# Mutations in a minibinder against a carboxymuconolactone decarboxylase-like protein

The target is a carboxymuconolactone decarboxylase-like domain-containing protein from Pseudomonadota.

Target sequence: MLELNLRTIDTADEIAAPILKSFKEQYGMVPNFFAALGIDGGALSGYLDFVNSIEAHGQLNERQRELISLAVANYNGCHYCVSGHTFSAKRAGLSLDECEQAQLGQSTDPYEQALLNLVEQLLEKKGHLEEQDKQDACDAGMTEQLVIQVAAWTALNTFSNWVNNIVQTKIDFPKVPLAQR

Starting binder sequence: MRTVEEIAEYIVEKYGFPKKDLKRLALVLKAMAYLHRKGKTFQEIFDIFQDAAEEARENYPEYYRDVLLAQIDVASLLPYIPPKELEEILEEVQ

Backbone model:
């Protein structure tokens, strides 16, 4: 049986250990997600590089990334992820109502709603967008660069959702249930 | 000697918390200080708020969102404030 135990600085491989140590030094603790992903240092390192690149060269702002992360987490049924993203979204200024709406793929802002619709189509269609999907994004004012970044962020969140679902990562954030449609 | 409201404002400004209901943060600090003086560790304080939120979700749904917000305040303080400074802050409250 694969046990998939969370890594500590002492049990992680040569790539992950210094990364987990840096989280402990910076934040006083290692969030369980990074300990779970740190089962493989290559995956942890690659994930962080990709996330950092999207954030540094972003076509999405912090609020938009949080909305997408909540929607993807709910879509993939990740209990850990909806809790962690609600925590980070609240710190970023979103209300609890906005977080629950985002989990359901909804926002009262028309542009945010278009972003969440694109995310749902990417997930439902496994990236095989129909011409109407592309037209809807265009009509909302999305650029080609933004559409690619939405796909990247959706994929990054799907990856982290899968890791937490595989590991059954113990929730170390305030627990938030999956919103029901 | 700072009031709990002044301590809450200090925390928001120094540690970059988003502008929030400072009244709730002040109440959370009072609750944490009480539990700290009862000998609870920071992890035990987090667990107590988690248990309260779960109880509210199951049995007192009209209070659940408020308790969850309080727990998020607790969870926000723990990783962003150095443990020694947080202990000193809680000793200062009341």

All structures and outcomes below are computed with a structural model, and none has been checked by experiment.

## Binder helix 4 and the surface around target F87 and L96

The double mutant I72F/S76A ranks better than the starting binder. Both positions lie in binder helix 4, where I72 rests against target F87, K90 and P174. The larger phenylalanine keeps these partners and extends to target T86, L96 and V176, while A76, like the serine before it, lies against target F87. Wider coverage of this largely nonpolar surface may explain the gain, as may the removal of a hydroxyl beside an aromatic ring, but the two mutations are not tested separately. This mutant becomes the parent sequence.

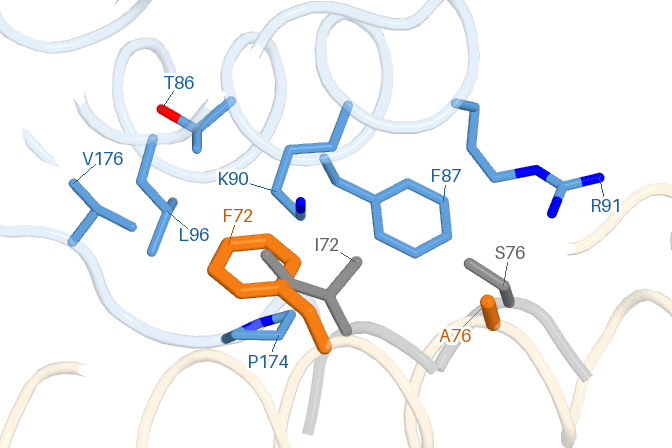
I72F/S76A beside target T86, F87, K90, R91, L96, P174 and V176, with old side chains in gray, new ones in orange and target residues in blue. The close-ups each come from a single predicted structure, whose polar contacts are dashed; the description keeps to bonds found in a majority of the models.

L68E, one helical turn from binder F72, reduces predicted binding. The glutamate still touches target L96, as the leucine does, but it brings a negative charge close to target E100. The backbone hydrogen bond from binder Y15 to target R91 also disappears. Charge repulsion and a poorer nonpolar partner for target L96 are plausible causes, and the parent sequence keeps L68.

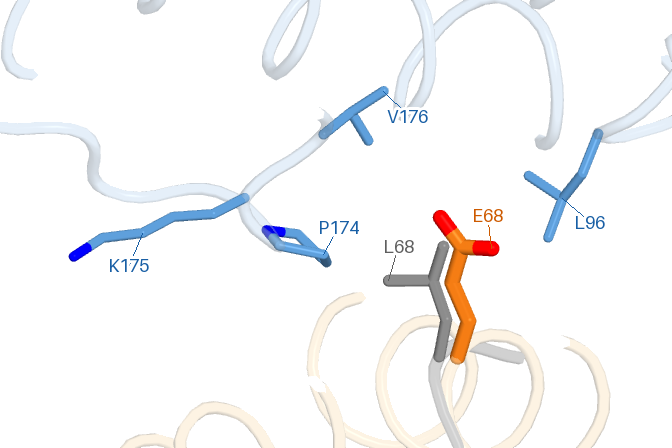
L68E shown with target L96, P174, K175 and V176.

Q50N/L68R ranks far worse. In the parent sequence, Q50 in binder helix 3 lies along target K175 and hydrogen-bonds to its backbone, while binder L68 meets target L96. The model cannot place the mutant reliably on the target, so there are no new contacts to interpret. Asparagine may be too short for the hydrogen bond, and arginine may suit a leucine neighbor poorly, but the loss cannot be assigned to either. Neither mutation is kept.

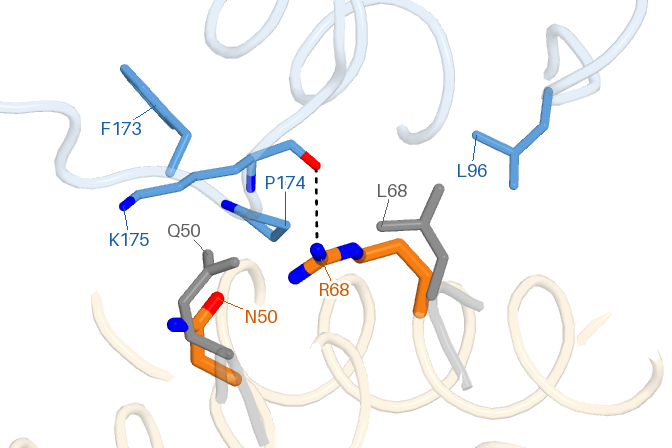
Q50N/L68R with target L96, F173, P174 and K175.

With F72L/Y80M, predicted binding is essentially unchanged. Binder L72 retains only target F87 and P174 from the broad footprint of the phenylalanine, although binder L68 now reaches target V176. Further along helix 4, Y80 lies against target F87 and R91, whereas methionine only grazes R91. The contacts do not explain why these losses cost so little, but the result shows that an aromatic ring is not essential at either position in this background. The parent sequence stands.

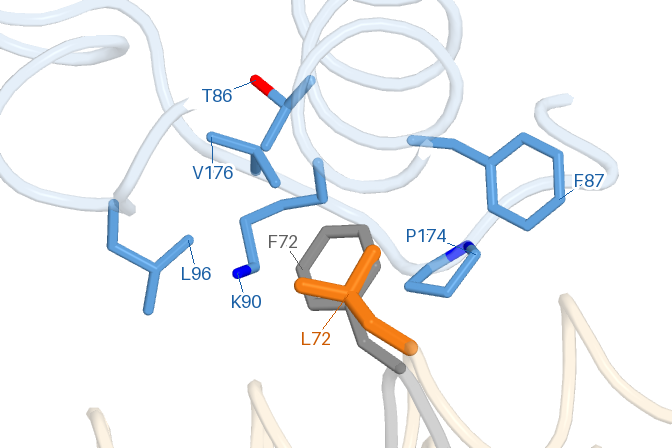
F72L among target T86, F87, K90, L96, P174 and V176.

## The margins of the interface

E54I/P79E ranks about level with the parent sequence. E54 in binder helix 3 has only a faint contact with target K175, and isoleucine has no persistent target partner. In binder helix 4, P79 just brushes target Y27, while glutamate reaches target F87. A charged side chain may gain little from meeting a nonpolar ring, although opposing effects of the two mutations cannot be excluded. The pair is not carried forward.

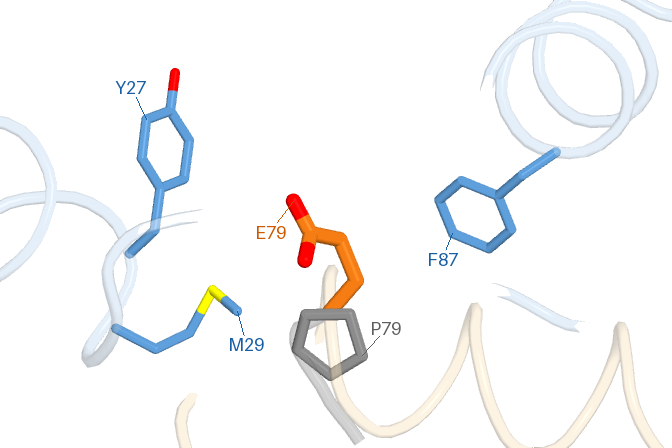
P79E near target Y27, M29 and F87.

F46Y/R65Q is expected to hurt binding substantially. R65 in binder helix 4 forms salt bridges with target D97 and E100, and the neutral glutamine offers only a hydrogen bond to D97. In helix 3, binder F46 lies against target F173, whereas tyrosine makes just glancing contact with target D172, F173 and P174. Binder Q50 also lets go of target K175, and binder K20 and R24 both sit near the like-charged target K90. With so many contacts altered, no single cause can be identified, and the mutant is set aside.

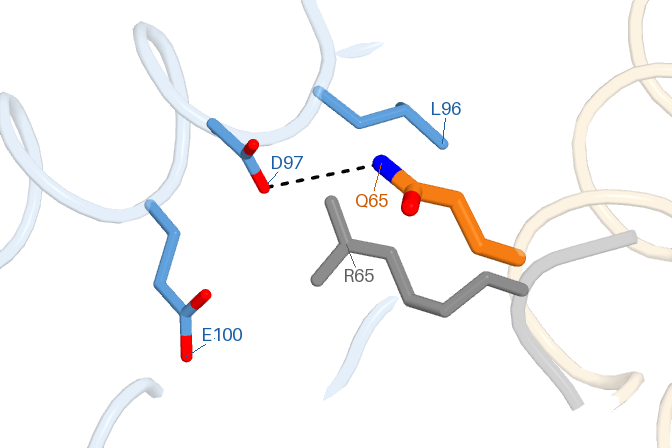
R65Q opposite target L96, D97 and E100.

F46Y/Q71F leaves predicted binding about the same. Here binder Y46 trades the contact with target F173 for a hydrogen bond to the backbone of target D172. In binder helix 4, F71 lies against target P174 just as the glutamine does. Binder Q50 again loses target K175 and binder F72 loses target L96, while binder P18 and K20 gain contacts around target R91 and G93. These changes may offset one another. Tyrosine at position 46 is thus tolerated in at least one combination, but the parent sequence is retained.

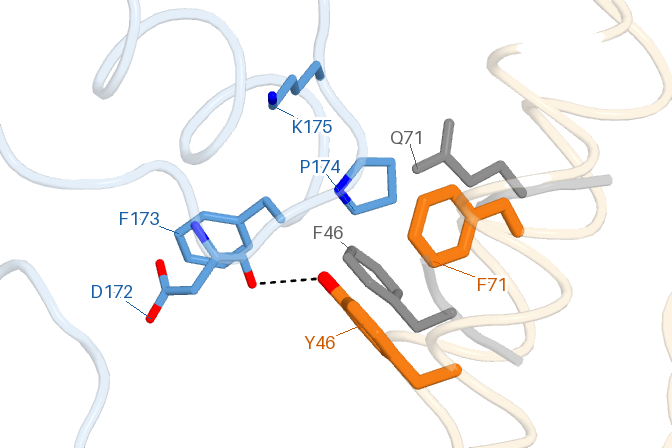
F46Y/Q71F alongside target D172, F173, P174 and K175.

## The patch around target K90, L96, D97 and E100

The single mutant L69Y ranks worse. L69 in binder helix 4 touches target L96. Tyrosine keeps that contact, adds one with target K90 and forms a hydrogen bond to the backbone of target L96, so its own contacts do not account for the decline. One possible cost is that binder R24 now lies close to target K90, with no acidic group at position 69 to balance the two positive charges. The mutation is dropped.

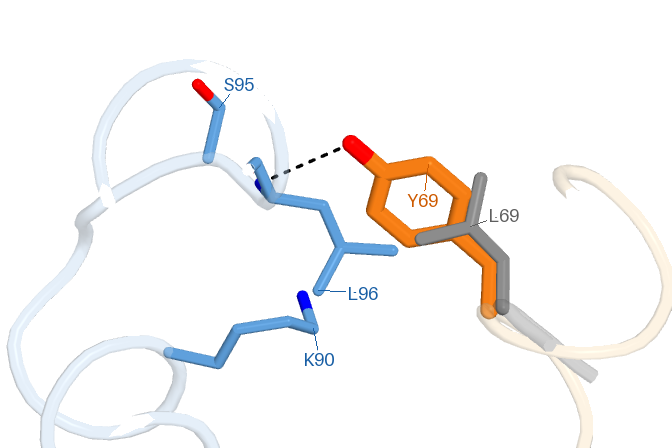
L69Y next to target K90, S95 and L96.

For R65E/P79K, the ranking hardly moves. Binder E65 gives up the salt bridges to target D97 and E100 and only skims target L96. Binder K79 reaches target F87, in place of the proline's marginal contact with target Y27. Either the salt bridges contribute less than their appearance suggests, as can happen on a solvent-exposed surface, or K79 compensates. Their loss alone is therefore an insufficient explanation for the large drop with F46Y/R65Q. The parent sequence is unchanged.

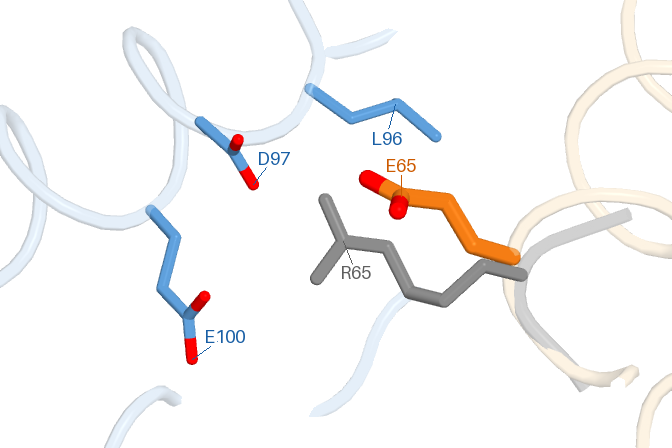
R65E facing target L96, D97 and E100.

Predicted binding falls sharply with L68A. The alanine's methyl group scarcely reaches target L96, which the binder's leucine contacts directly. New contacts from binder Q50 to target F173 and P174, and from binder R65 to target L96, do not make up the difference. Since this mutation introduces no charge, the result suggests that the nonpolar bulk of leucine matters in itself, in keeping with the poorer rankings of the glutamate and arginine mutants. L68 stays.

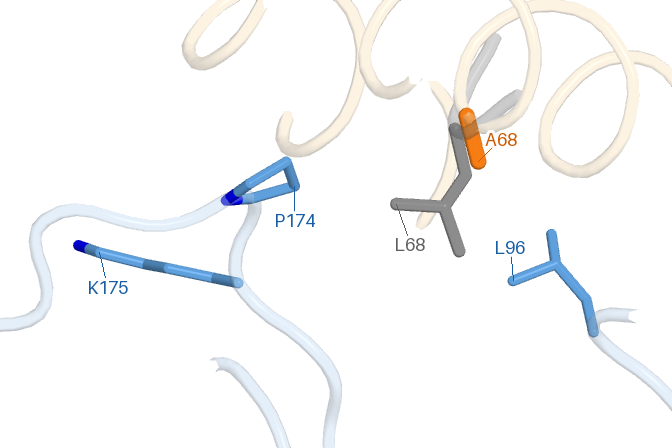
L68A with target L96, P174 and K175.

L69D is expected to help binding. The aspartate preserves the leucine's contact with target L96 and adds a salt bridge to target K90. Binder K20 also gains a hydrogen bond to the backbone of target G93, and binder R65 touches target L96. Binder R24 approaches target K90, as it does in L69Y, but here a negative charge is available to offset the repulsion. Charge complementarity therefore seems more useful than added bulk at this position. L69D joins I72F/S76A in the parent sequence.

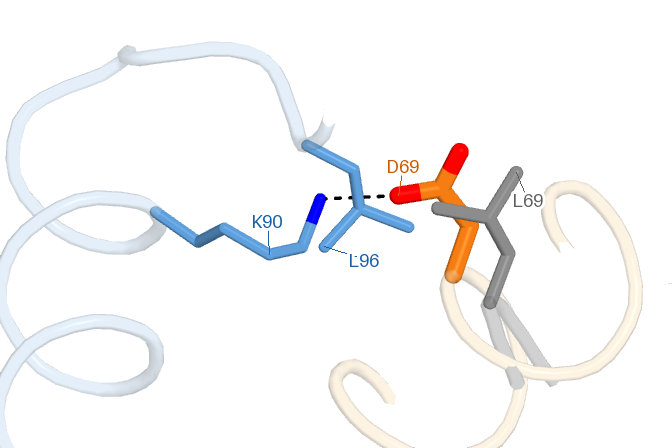
L69D beside target K90 and L96.

R65K/P79F improves predicted binding relative to this updated parent sequence. Binder K65 does the same work as the arginine, touching target L96 and pairing with target D97 and E100. The contacts change more at binder position 79, where the proline only brushes target Y27 but phenylalanine lies against target Y27, M29, P31 and F87. Binder F17 also comes to rest on target R91. Covering this aromatic and aliphatic patch is a likely source of the gain, although P79F is not tested alone. Both mutations are carried forward.

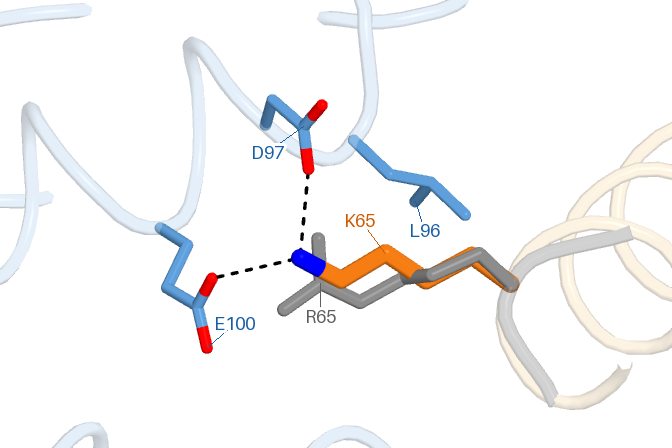
R65K opposite target L96, D97 and E100.

## The surfaces around target F87, R91 and P174

F72Y ranks far below the parent sequence. The binder's tyrosine still meets target T86, F87, K90, L96 and P174, but loses target V176 and forms no hydrogen bond to the target. Elsewhere, binder F17 parts from target R91 and binder K20 from target G93. Burying a hydroxyl without a partner is costly and may also displace the ring. That reading fits the tolerance of the smaller but nonpolar leucine in F72L/Y80M. The parent sequence keeps F72.

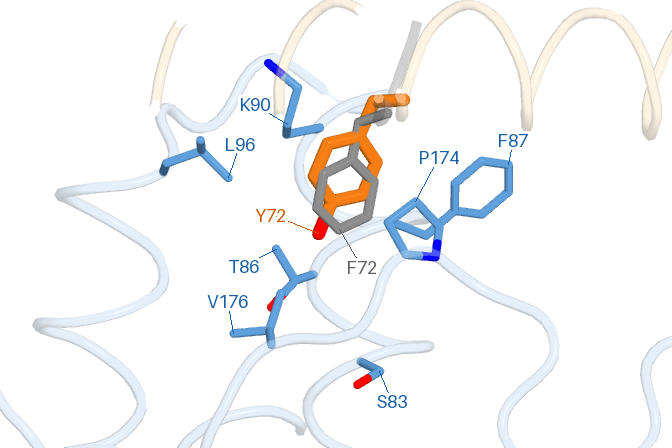
F72Y surrounded by target S83, T86, F87, K90, L96, P174 and V176.

G16Y/R57Q makes no appreciable difference to predicted binding. Position 16, in a binder loop, stays at the fringe of target R91 whether it holds glycine or tyrosine. Likewise, position 57 in binder helix 3 only grazes target P177 with either arginine or glutamine. Binder F17 and K20 lose their side-chain packing with target R91 and G93, respectively, at no evident net cost. Both mutated sites appear too peripheral to matter much, and neither mutation is adopted.

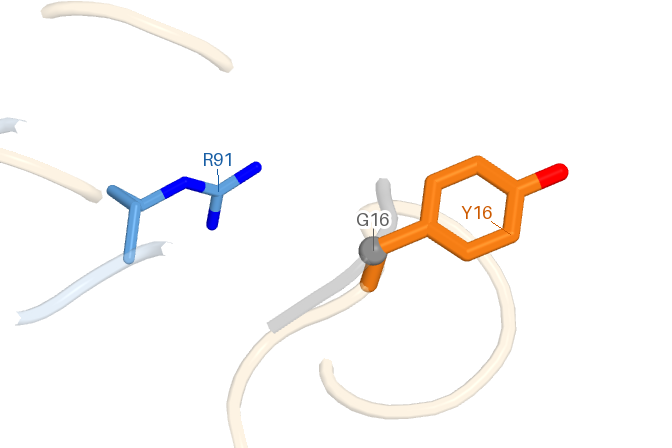
G16Y near target R91.

Predicted binding is reduced for Q71M/A75V, both in binder helix 4. The new side chains keep the old partners: target P174 for M71, and target F87 and P174 for V75. Binder F17 and K20 lose their contacts around target R91 and G93, while binder F46, Q50 and P83 gain others, hinting at a shift in the pose. Valine is branched and less favorable in a helix than alanine, so it may crowd this site, but its effect is not separated from that of Q71M. The parent sequence remains as it is.

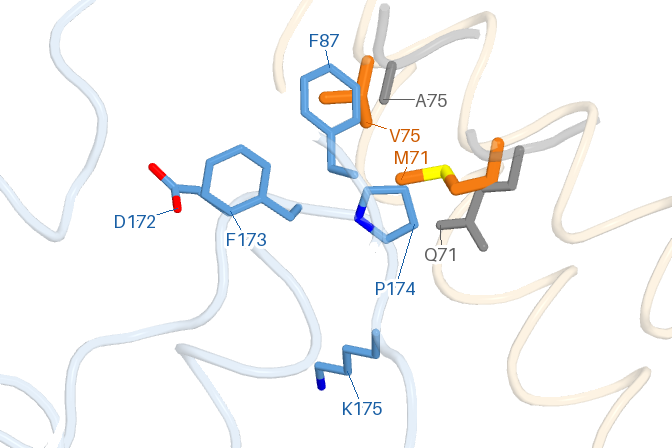
Q71M/A75V with target F87, D172, F173, P174 and K175.

F17E/D69E ranks about the same as the parent sequence. Binder E69 reproduces the aspartate's salt bridge with target K90 and its contact with target L96, suggesting that the charge matters more than the length of the side chain. In the binder loop, E17 lies against target R91 as the phenylalanine does, without forming a salt bridge. Binder E54 gains a salt bridge to target K175 and binder R24 moves away from target K90, while binder K20 loses target G93. The mutations are not retained.

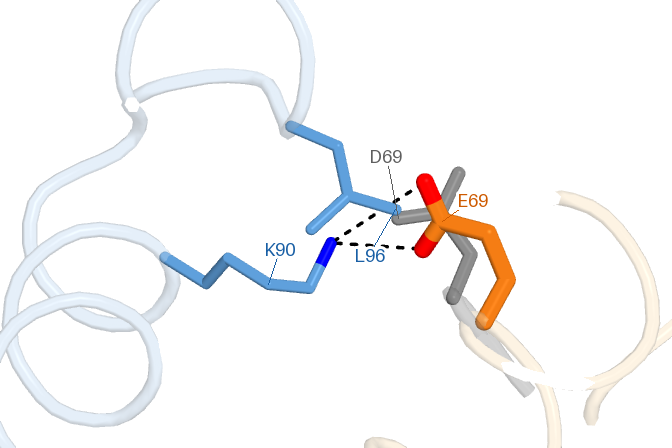
D69E beside target K90 and L96.

## The resulting complex

The best design overall carries R65K/L69D/I72F/S76A/P79F, all in binder helix 4. It ranks far better than the starting binder, and its interface is predicted with confidence.

Final binder sequence: MRTVEEIAEYIVEKYGFPKKDLKRLALVLKAMAYLHRKGKTFQEIFDIFQDAAEEARENYPEYYKDVLDAQFDVAALLFYIPPKELEEILEEVQ

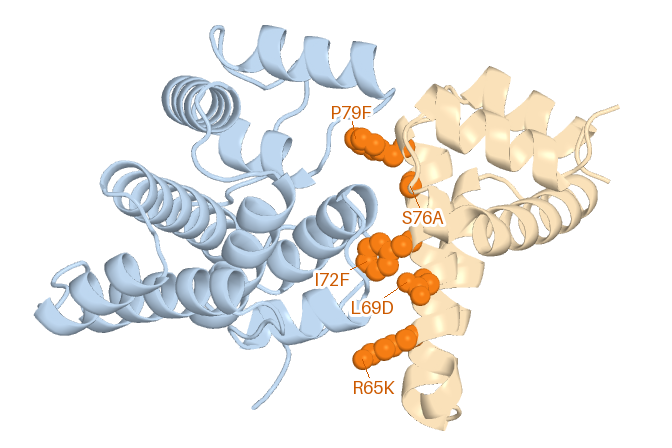
The whole final complex, with the target in pale blue, the binder in pale orange and side chains that differ from the start as orange spheres.

## What the target wants from a binder

The predictions favor a helix that lays nonpolar side chains across the target surface from L96 through F87 and P174 to Y27. Binder position 68 prefers leucine against target L96, and every mutant with alanine or a charged residue there ranks worse. Position 72 needs a nonpolar side chain: phenylalanine covers the most surface and leucine is tolerated in a double mutant, but tyrosine should be avoided. Alanine suits positions 75 and 76 against target F87, and phenylalanine at 79 reaches target Y27, M29 and P31, although the evidence for these three positions comes from paired mutations.

Beside this nonpolar strip, the predictions favor aspartate or glutamate at binder position 69 to pair with target K90, and disfavor tyrosine there. Lysine or arginine at binder position 65 complements target D97 and E100, but a mutant with the opposite charge holds its rank, so these salt bridges seem less critical. Binder F46, Q50 and Q71 line the target loop around P174 and K175, with no replacement predicted to help, while positions 16, 17, 54 and 57 appear permissive. Throughout, the predictions reward matching the polarity and charge of the target surface more consistently than simply adding contacts.